User: How does this minibinder sit on its target, the bacterial co-chaperonin GroES?

Target: MHVKPLNDRVVVKPKPREEKTKGGIFLPDTASKERPMEGEVIAVGPGRRADDGKLIPMSVKVGQHVLYAKYAGTEFKIDDEEYLILQEKDILGIIEGE

Starting binder: SDNEGWIRWLRGFSLKALRQLRDQIEAYLEEHKDSDDDEVQFHRAFLELTNEEIRRKEAEEAQ

Structure prediction before any mutation:
């Protein structure tokens, strides 16, 4: 049996960071340096294997927009596009539309 | 397979792009050759998938 380290890894395409809030005004009470980042899920692993061998499926899926911890993951640049590979634990939440 | 989502993503890249990706992964592994932590193990698995896709595209171009 071999370990498959890709199990809970996620490919995210980072959204460029905006300098201002949605109103055009930077809010002073936010910690801009520590603000979570946003990105779109491009690919997901199959999920993590539990101790009993059962698959724990991913909590995110392709096409979702997520918040993730700043400085998390490993960046790759492919064909002039940036991709980020995160562990599922680095995803803070899913941004849902109304 | 278990890695189907990742393989689909990799399959969308040209052979040139896959080789650029391979080079980035290999550079990481060389820089961390004295380590065997979770990130190194991930990069090894990622390299295996990337090389498999490279070989598949090379075989297609040779036909």
């Amino acid at each position: 049996m071999h370990v498959k380290p890709l199990n809970d890894r996620v490919v995210v395409k980072p959204k460029p960071r905006e300098e201002k809030t949605k109103g055009g005004i930077f809010l002073p009470d936010t910690a801009s340096k520590e603000r979570p980042m946003e990105g779109e899920v491009i690919a997901v692993g199959p999920g993590r294997r539990a101790d009993d061998g059962k698959l724990i499926p991913m909590s995110v899926k392709v096409g979702q927009h997520v918040l993730y911890a700043k400085y998390a993951g490993t960046e790759f640049k492919i064909d002039d596009e940036e991709y980020l590979i995160l562990q599922e634990k680095d995803i803070l939440g899913i941004i849902e539309g109304e | 397979s278990d890695n189907e989502g990742w393989i689909r993503w990799l399959r969308g890249f040209s052979l040139k792009a896959l080789r650029q990706l391979r080079d980035q992964i290999e550079a990481y592994l060389e820089e961390h050759k004295d380590s065997d932590d979770d990130e190194v193990q991930f990069h090894r698995a990622f390299l295996e998938l990337t090389n498999e896709e490279i070989r598949r595209k090379e075989a297609e171009e040779a036909q």

Model: Its three helices cover a largely hydrophobic patch of strands and loops. Binder Trp6 and Phe42 lie against target Leu6, Arg9 and Ile85, while binder Trp9 and Phe13 cover target Ile78 and Tyr83. Binder Leu21, Gln24, Ile25 and Phe46 gather around target Phe76, and binder Glu39 forms a salt bridge with target Arg9. All structures and binding effects here are computed estimates, untested by experiment.

User: With that as the reference, what does Leu49 to Phe do?

Model: It is predicted to impair binding. In helix 3, Leu49 only grazes target Leu6, whereas Phe rests against both Val3 and Leu6. The added contact does not explain the decline.

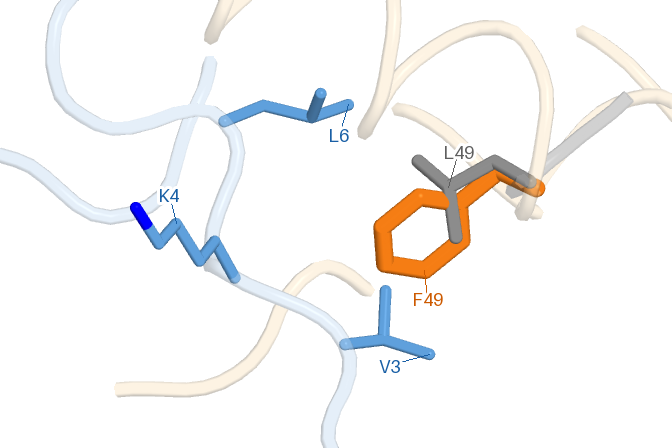
Leu49 to Phe near target Val3 and Leu6, with the old side chain gray, the new one orange and target residues blue. In every panel, a dashed line is a polar contact in that particular model; a bond that most other predictions lack is treated as absent in the text.

User: And Ala45 to Met, in the same helix?

Model: Computed binding goes down. Ala45 sits against target Pro5, but Met loses that contact and just brushes Asn7. Binder Trp6 also trades target Leu6 for Gly45, so the longer side chain may disturb the neighboring fit.

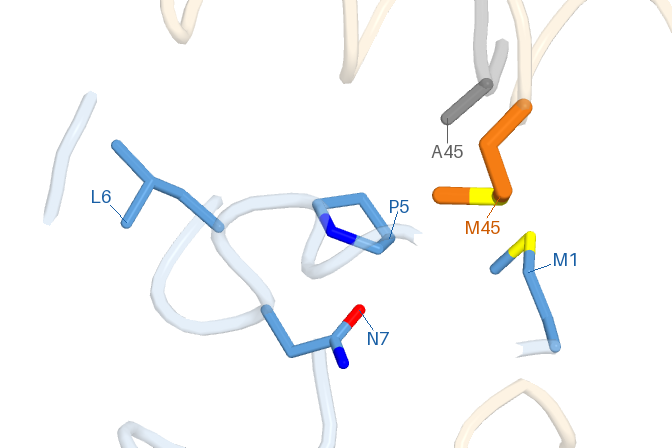
Ala45 to Met beside target Pro5, Leu6 and Asn7.

User: What about Ala17 to Gly?

Model: Predicted binding is improved, and this mutant becomes the reference. Both residues, in helix 2, make only glancing contact with target Ile78 and Asp79, so the contacts offer no explanation for the gain.

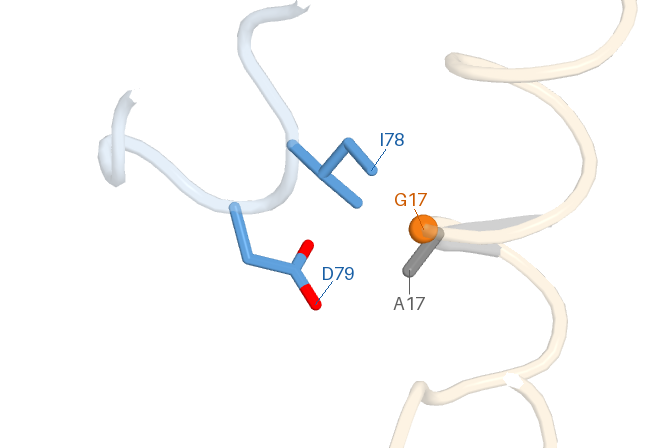
Ala17 to Gly near target Ile78 and Asp79.

User: How does Phe13 to Tyr fare?

Model: It is predicted to bind much more weakly. This loop residue keeps its contacts with target Ile78 and Tyr83 and adds a hydrogen bond to Tyr83, but the binder shifts position. Accommodating the hydroxyl may cost more than the bond returns.

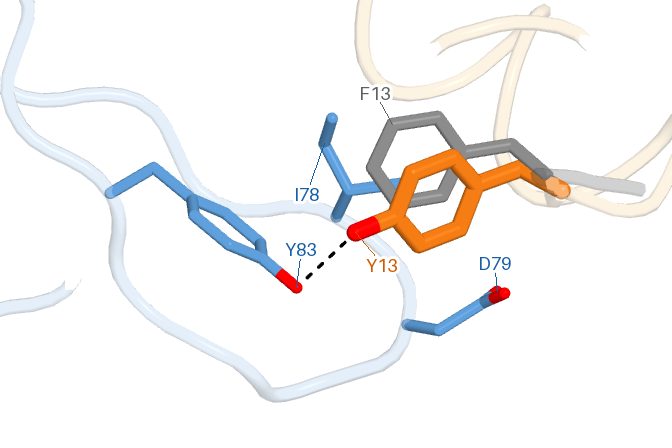
Phe13 to Tyr beside target Ile78 and Tyr83.

User: What happens with Gln24 to Tyr?

Model: Predicted binding is reduced. From helix 2, Gln24 lies against target Phe76 and hydrogen-bonds to the backbone of Lys77. Tyr keeps only the Phe76 contact, and binder Gln20 loses its bond to the backbone of target Asp79. A ring seems a poor replacement for these polar links.

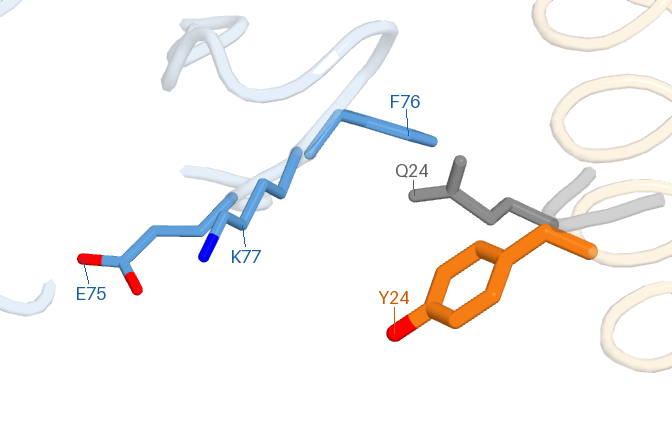
Gln24 to Tyr beside target Phe76 and Lys77.

User: And Phe42 to Trp?

Model: This mutant is inferior by the score. Trp meets the same target Leu6, Arg9 and Ile85 from helix 3. However, binder Trp6 leaves Ile85, picking up target Val10, Gly45 and a hydrogen bond to the Leu6 backbone. The bigger ring may crowd its neighbor.

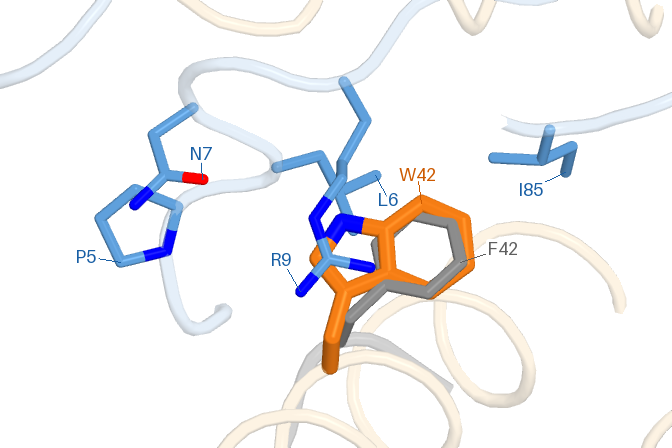
Phe42 to Trp among target Leu6, Arg9 and Ile85.

User: What about Phe46 to Trp, one turn along?

Model: The substitution is predicted to impair binding. Either ring contacts target Phe76 and Ile85, and binder Trp9 now reaches Phe76 too. The contacts show no clear cause, though the space may suit the smaller ring.

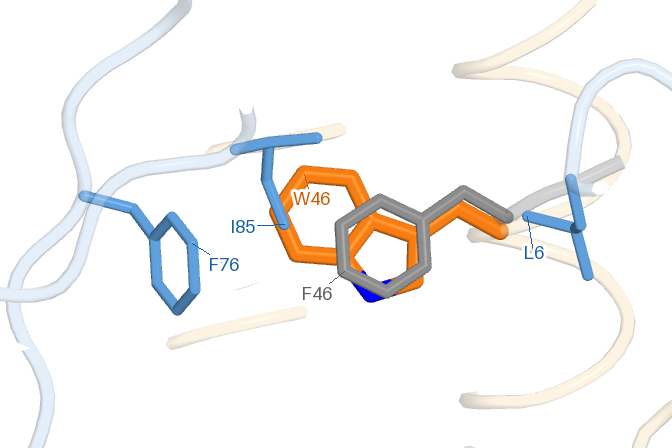
Phe46 to Trp beside target Phe76 and Ile85.

User: What does Gln24 to Glu do?

Model: Computed binding goes down sharply, and the mutant cannot be placed reliably on the target. Glu lacks the amide hydrogens that Gln can donate to the target Lys77 backbone, and it would put a negative charge beside Phe76. Either could contribute.

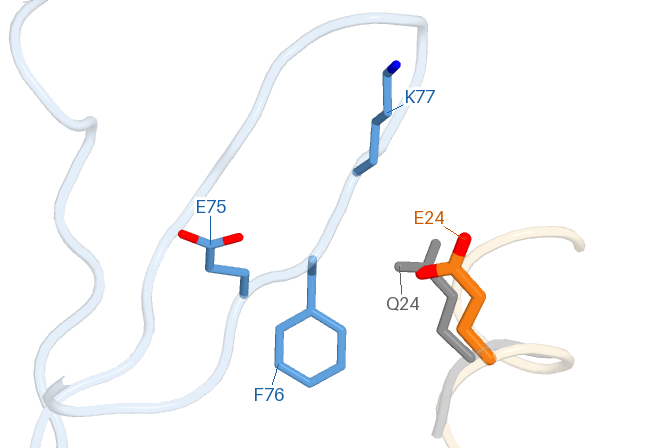
Gln24 to Glu, overlaid on the reference pose, near target Phe76 and Lys77.

User: And Asp38 to Asn?

Model: Predicted binding is essentially unchanged, so Asp stays. In helix 3 it only skims target Arg9, and Asn lightly touches Arg9 and Gln87. The charge appears to matter little here.

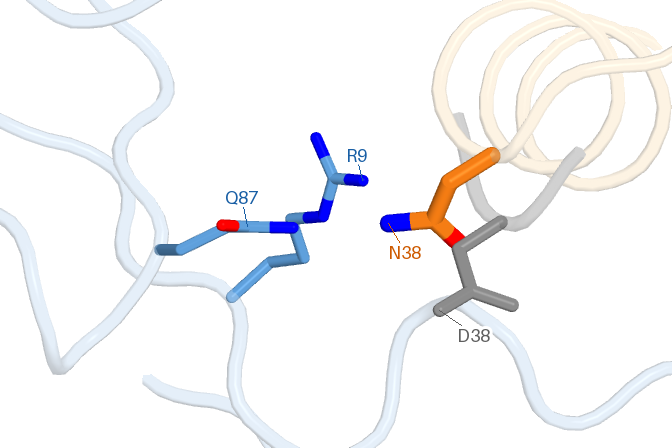
Asp38 to Asn near target Arg9 and Gln87.

User: How about Phe13 to Gln?

Model: Predicted binding is greatly reduced, with no dependable pose. The Phe ring covers target Ile78 and Tyr83, and a polar amide is probably a poor partner for that hydrophobic surface.

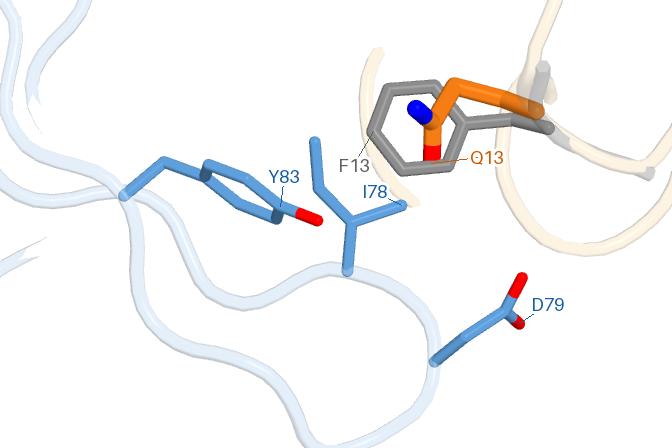
Phe13 to Gln, overlaid on the reference pose, near target Ile78 and Tyr83.

User: What comes of Asp2 to Pro?

Model: Computed binding stays about level, and the substitution is not kept. Both residues rest against target Pro46 from the binder's N-terminal loop, suggesting that this contact needs no particular charge.

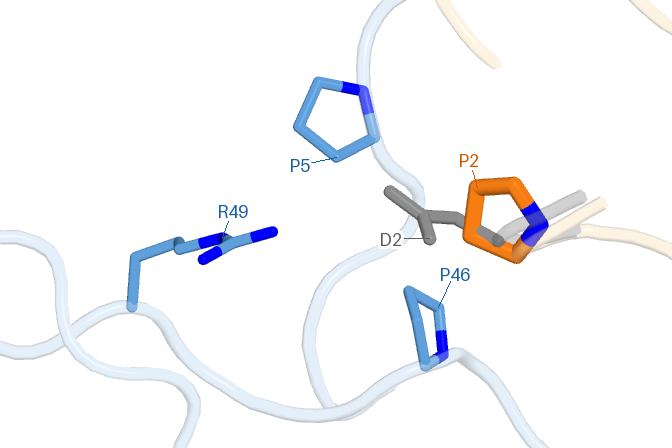
Asp2 to Pro beside target Pro46.

User: And Gln24 to Arg?

Model: Predicted binding is about the same, so the reference keeps Gln. Arg retains the target Phe76 contact and hydrogen-bonds to the backbone of Glu75 instead of Lys77. Binder Gln20 loses its bond to target Asp79, as with Tyr24, so that loss alone probably does not explain the Tyr result. A long donor that reaches the strand's backbone seems to suffice.

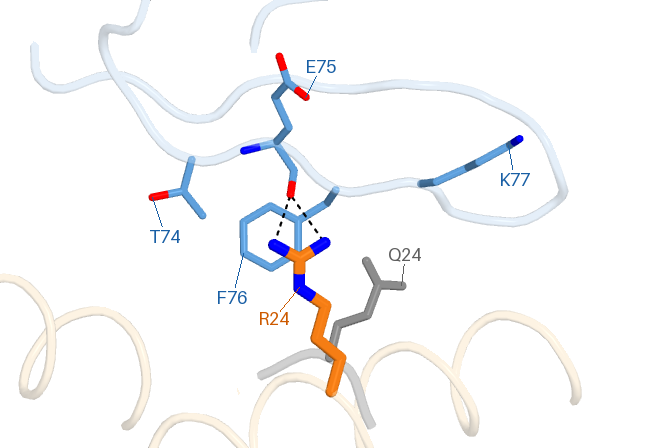
Gln24 to Arg beside target Glu75, Phe76 and Lys77.

User: What about Gln24 to Asn?

Model: It is predicted to bind far more weakly, and its placement is uncertain. Asn keeps the amide but is one carbon shorter, perhaps too short to lie along target Phe76 and reach the Lys77 backbone.

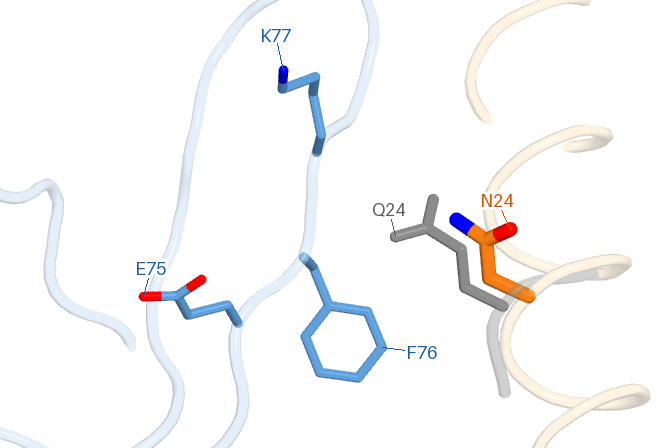
Gln24 to Asn near target Phe76 and Lys77.

User: How does Ile25 to Lys fare?

Model: Computed binding goes down steeply, and no trustworthy pose emerges. Ile25 in helix 2 contacts target Phe76, so Lys would probably bring a charge into a hydrophobic cluster.

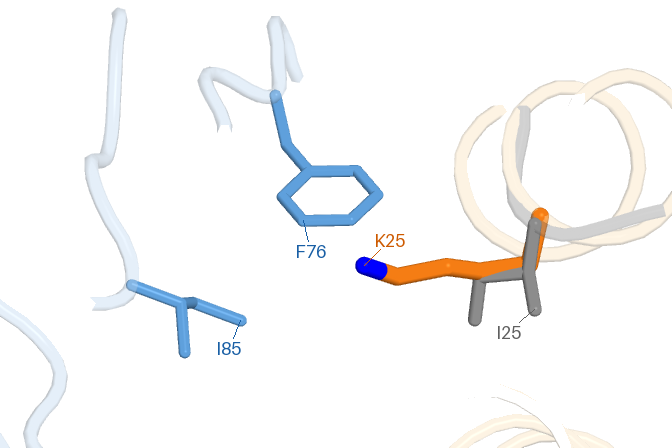
Ile25 to Lys, overlaid on the reference pose, near target Phe76 and Ile85.

User: And Glu52 to Met?

Model: Predicted binding is practically unchanged, and Glu stays. It just grazes target Val3 from helix 3, while Met makes no consistent target contact. The position appears peripheral.

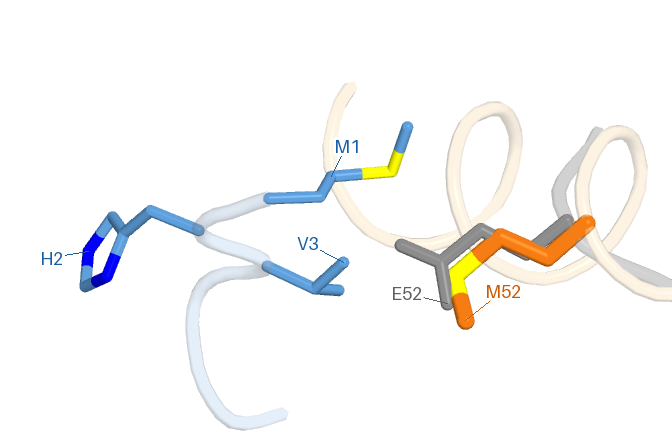
Glu52 to Met near target Val3.

User: What does Phe13 to Met do?

Model: The mutant is inferior by the score, though less so than with Tyr or Gln here. Met keeps target Ile78 but loses Tyr83, while binder Gln20 gains a hydrogen bond to target Asp79. A flexible hydrophobic chain seems to replace the ring only partly.

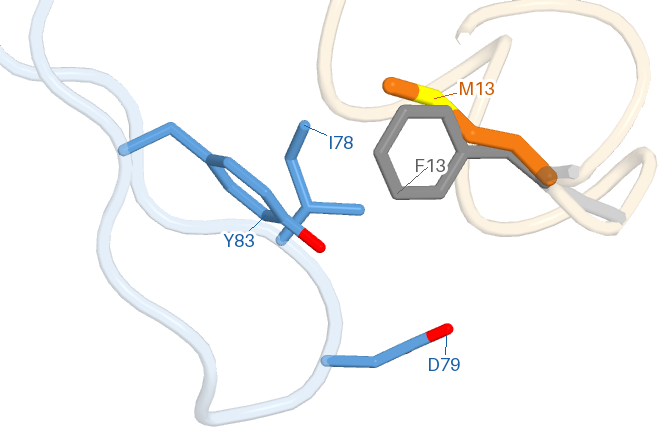
Phe13 to Met beside target Ile78 and Tyr83.

User: And Trp6 to Phe?

Model: It is predicted to improve binding and becomes the reference. In helix 1, Trp6 contacts target Leu6, Arg9, Val11, Val44 and Ile85 and hydrogen-bonds to the Val44 backbone. Phe gives up that bond, keeps the other contacts and adds Gly45, while binder Asp2 gains target Pro5. The smaller ring may settle in more easily.

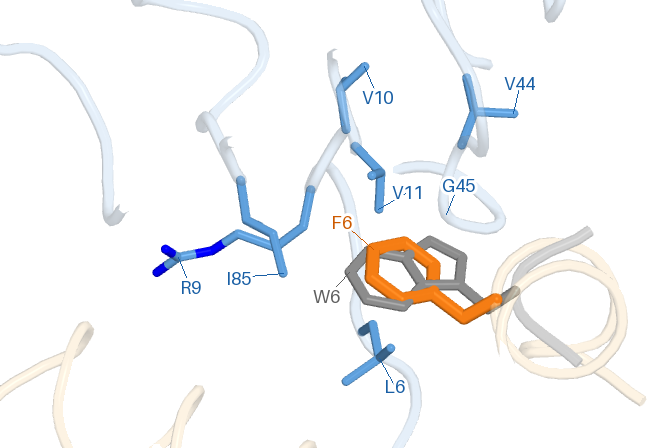
Trp6 to Phe among target Leu6, Arg9, Val11, Val44, Gly45 and Ile85.

User: Which design is best overall?

Model: The one combining Ala17 to Gly with Trp6 to Phe. It is predicted to bind more tightly than the starting design, and its interface is modeled with confidence.

Final binder: SDNEGFIRWLRGFSLKGLRQLRDQIEAYLEEHKDSDDDEVQFHRAFLELTNEEIRRKEAEEAQ

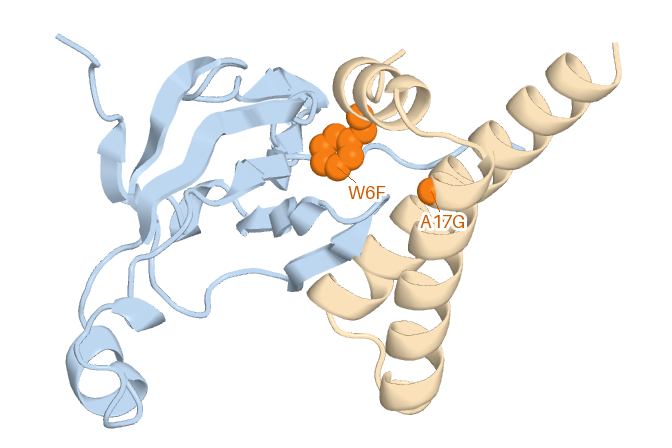
The final complex, with the target pale blue, the binder pale orange and side chains that differ from the start as orange spheres.

User: So what does this target want from a binder?

Model: The predictions favor a closely fitted hydrophobic core. That means Phe at binder positions 6 and 42 over target Leu6, Arg9 and Ile85, Phe13 over target Ile78 and Tyr83, and Phe46 and a nonpolar residue like Ile25 around target Phe76. Binder position 24 suits a long hydrogen-bond donor, Gln or Arg, that reaches the target backbone, and Gly is preferred to Ala at 17. Binder Trp9, Leu21 and the Glu39 salt bridge persist in the interface, but no mutant tests them. Binder positions 2, 38 and 52 tolerate the substitutions tried.

The predictions argue against extra bulk at binder positions 42, 45, 46 and 49, against Tyr, Gln or Met at 13, against Glu, Asn or Tyr at 24, and against Lys at 25. An added contact or hydrogen bond does not by itself bring tighter predicted binding.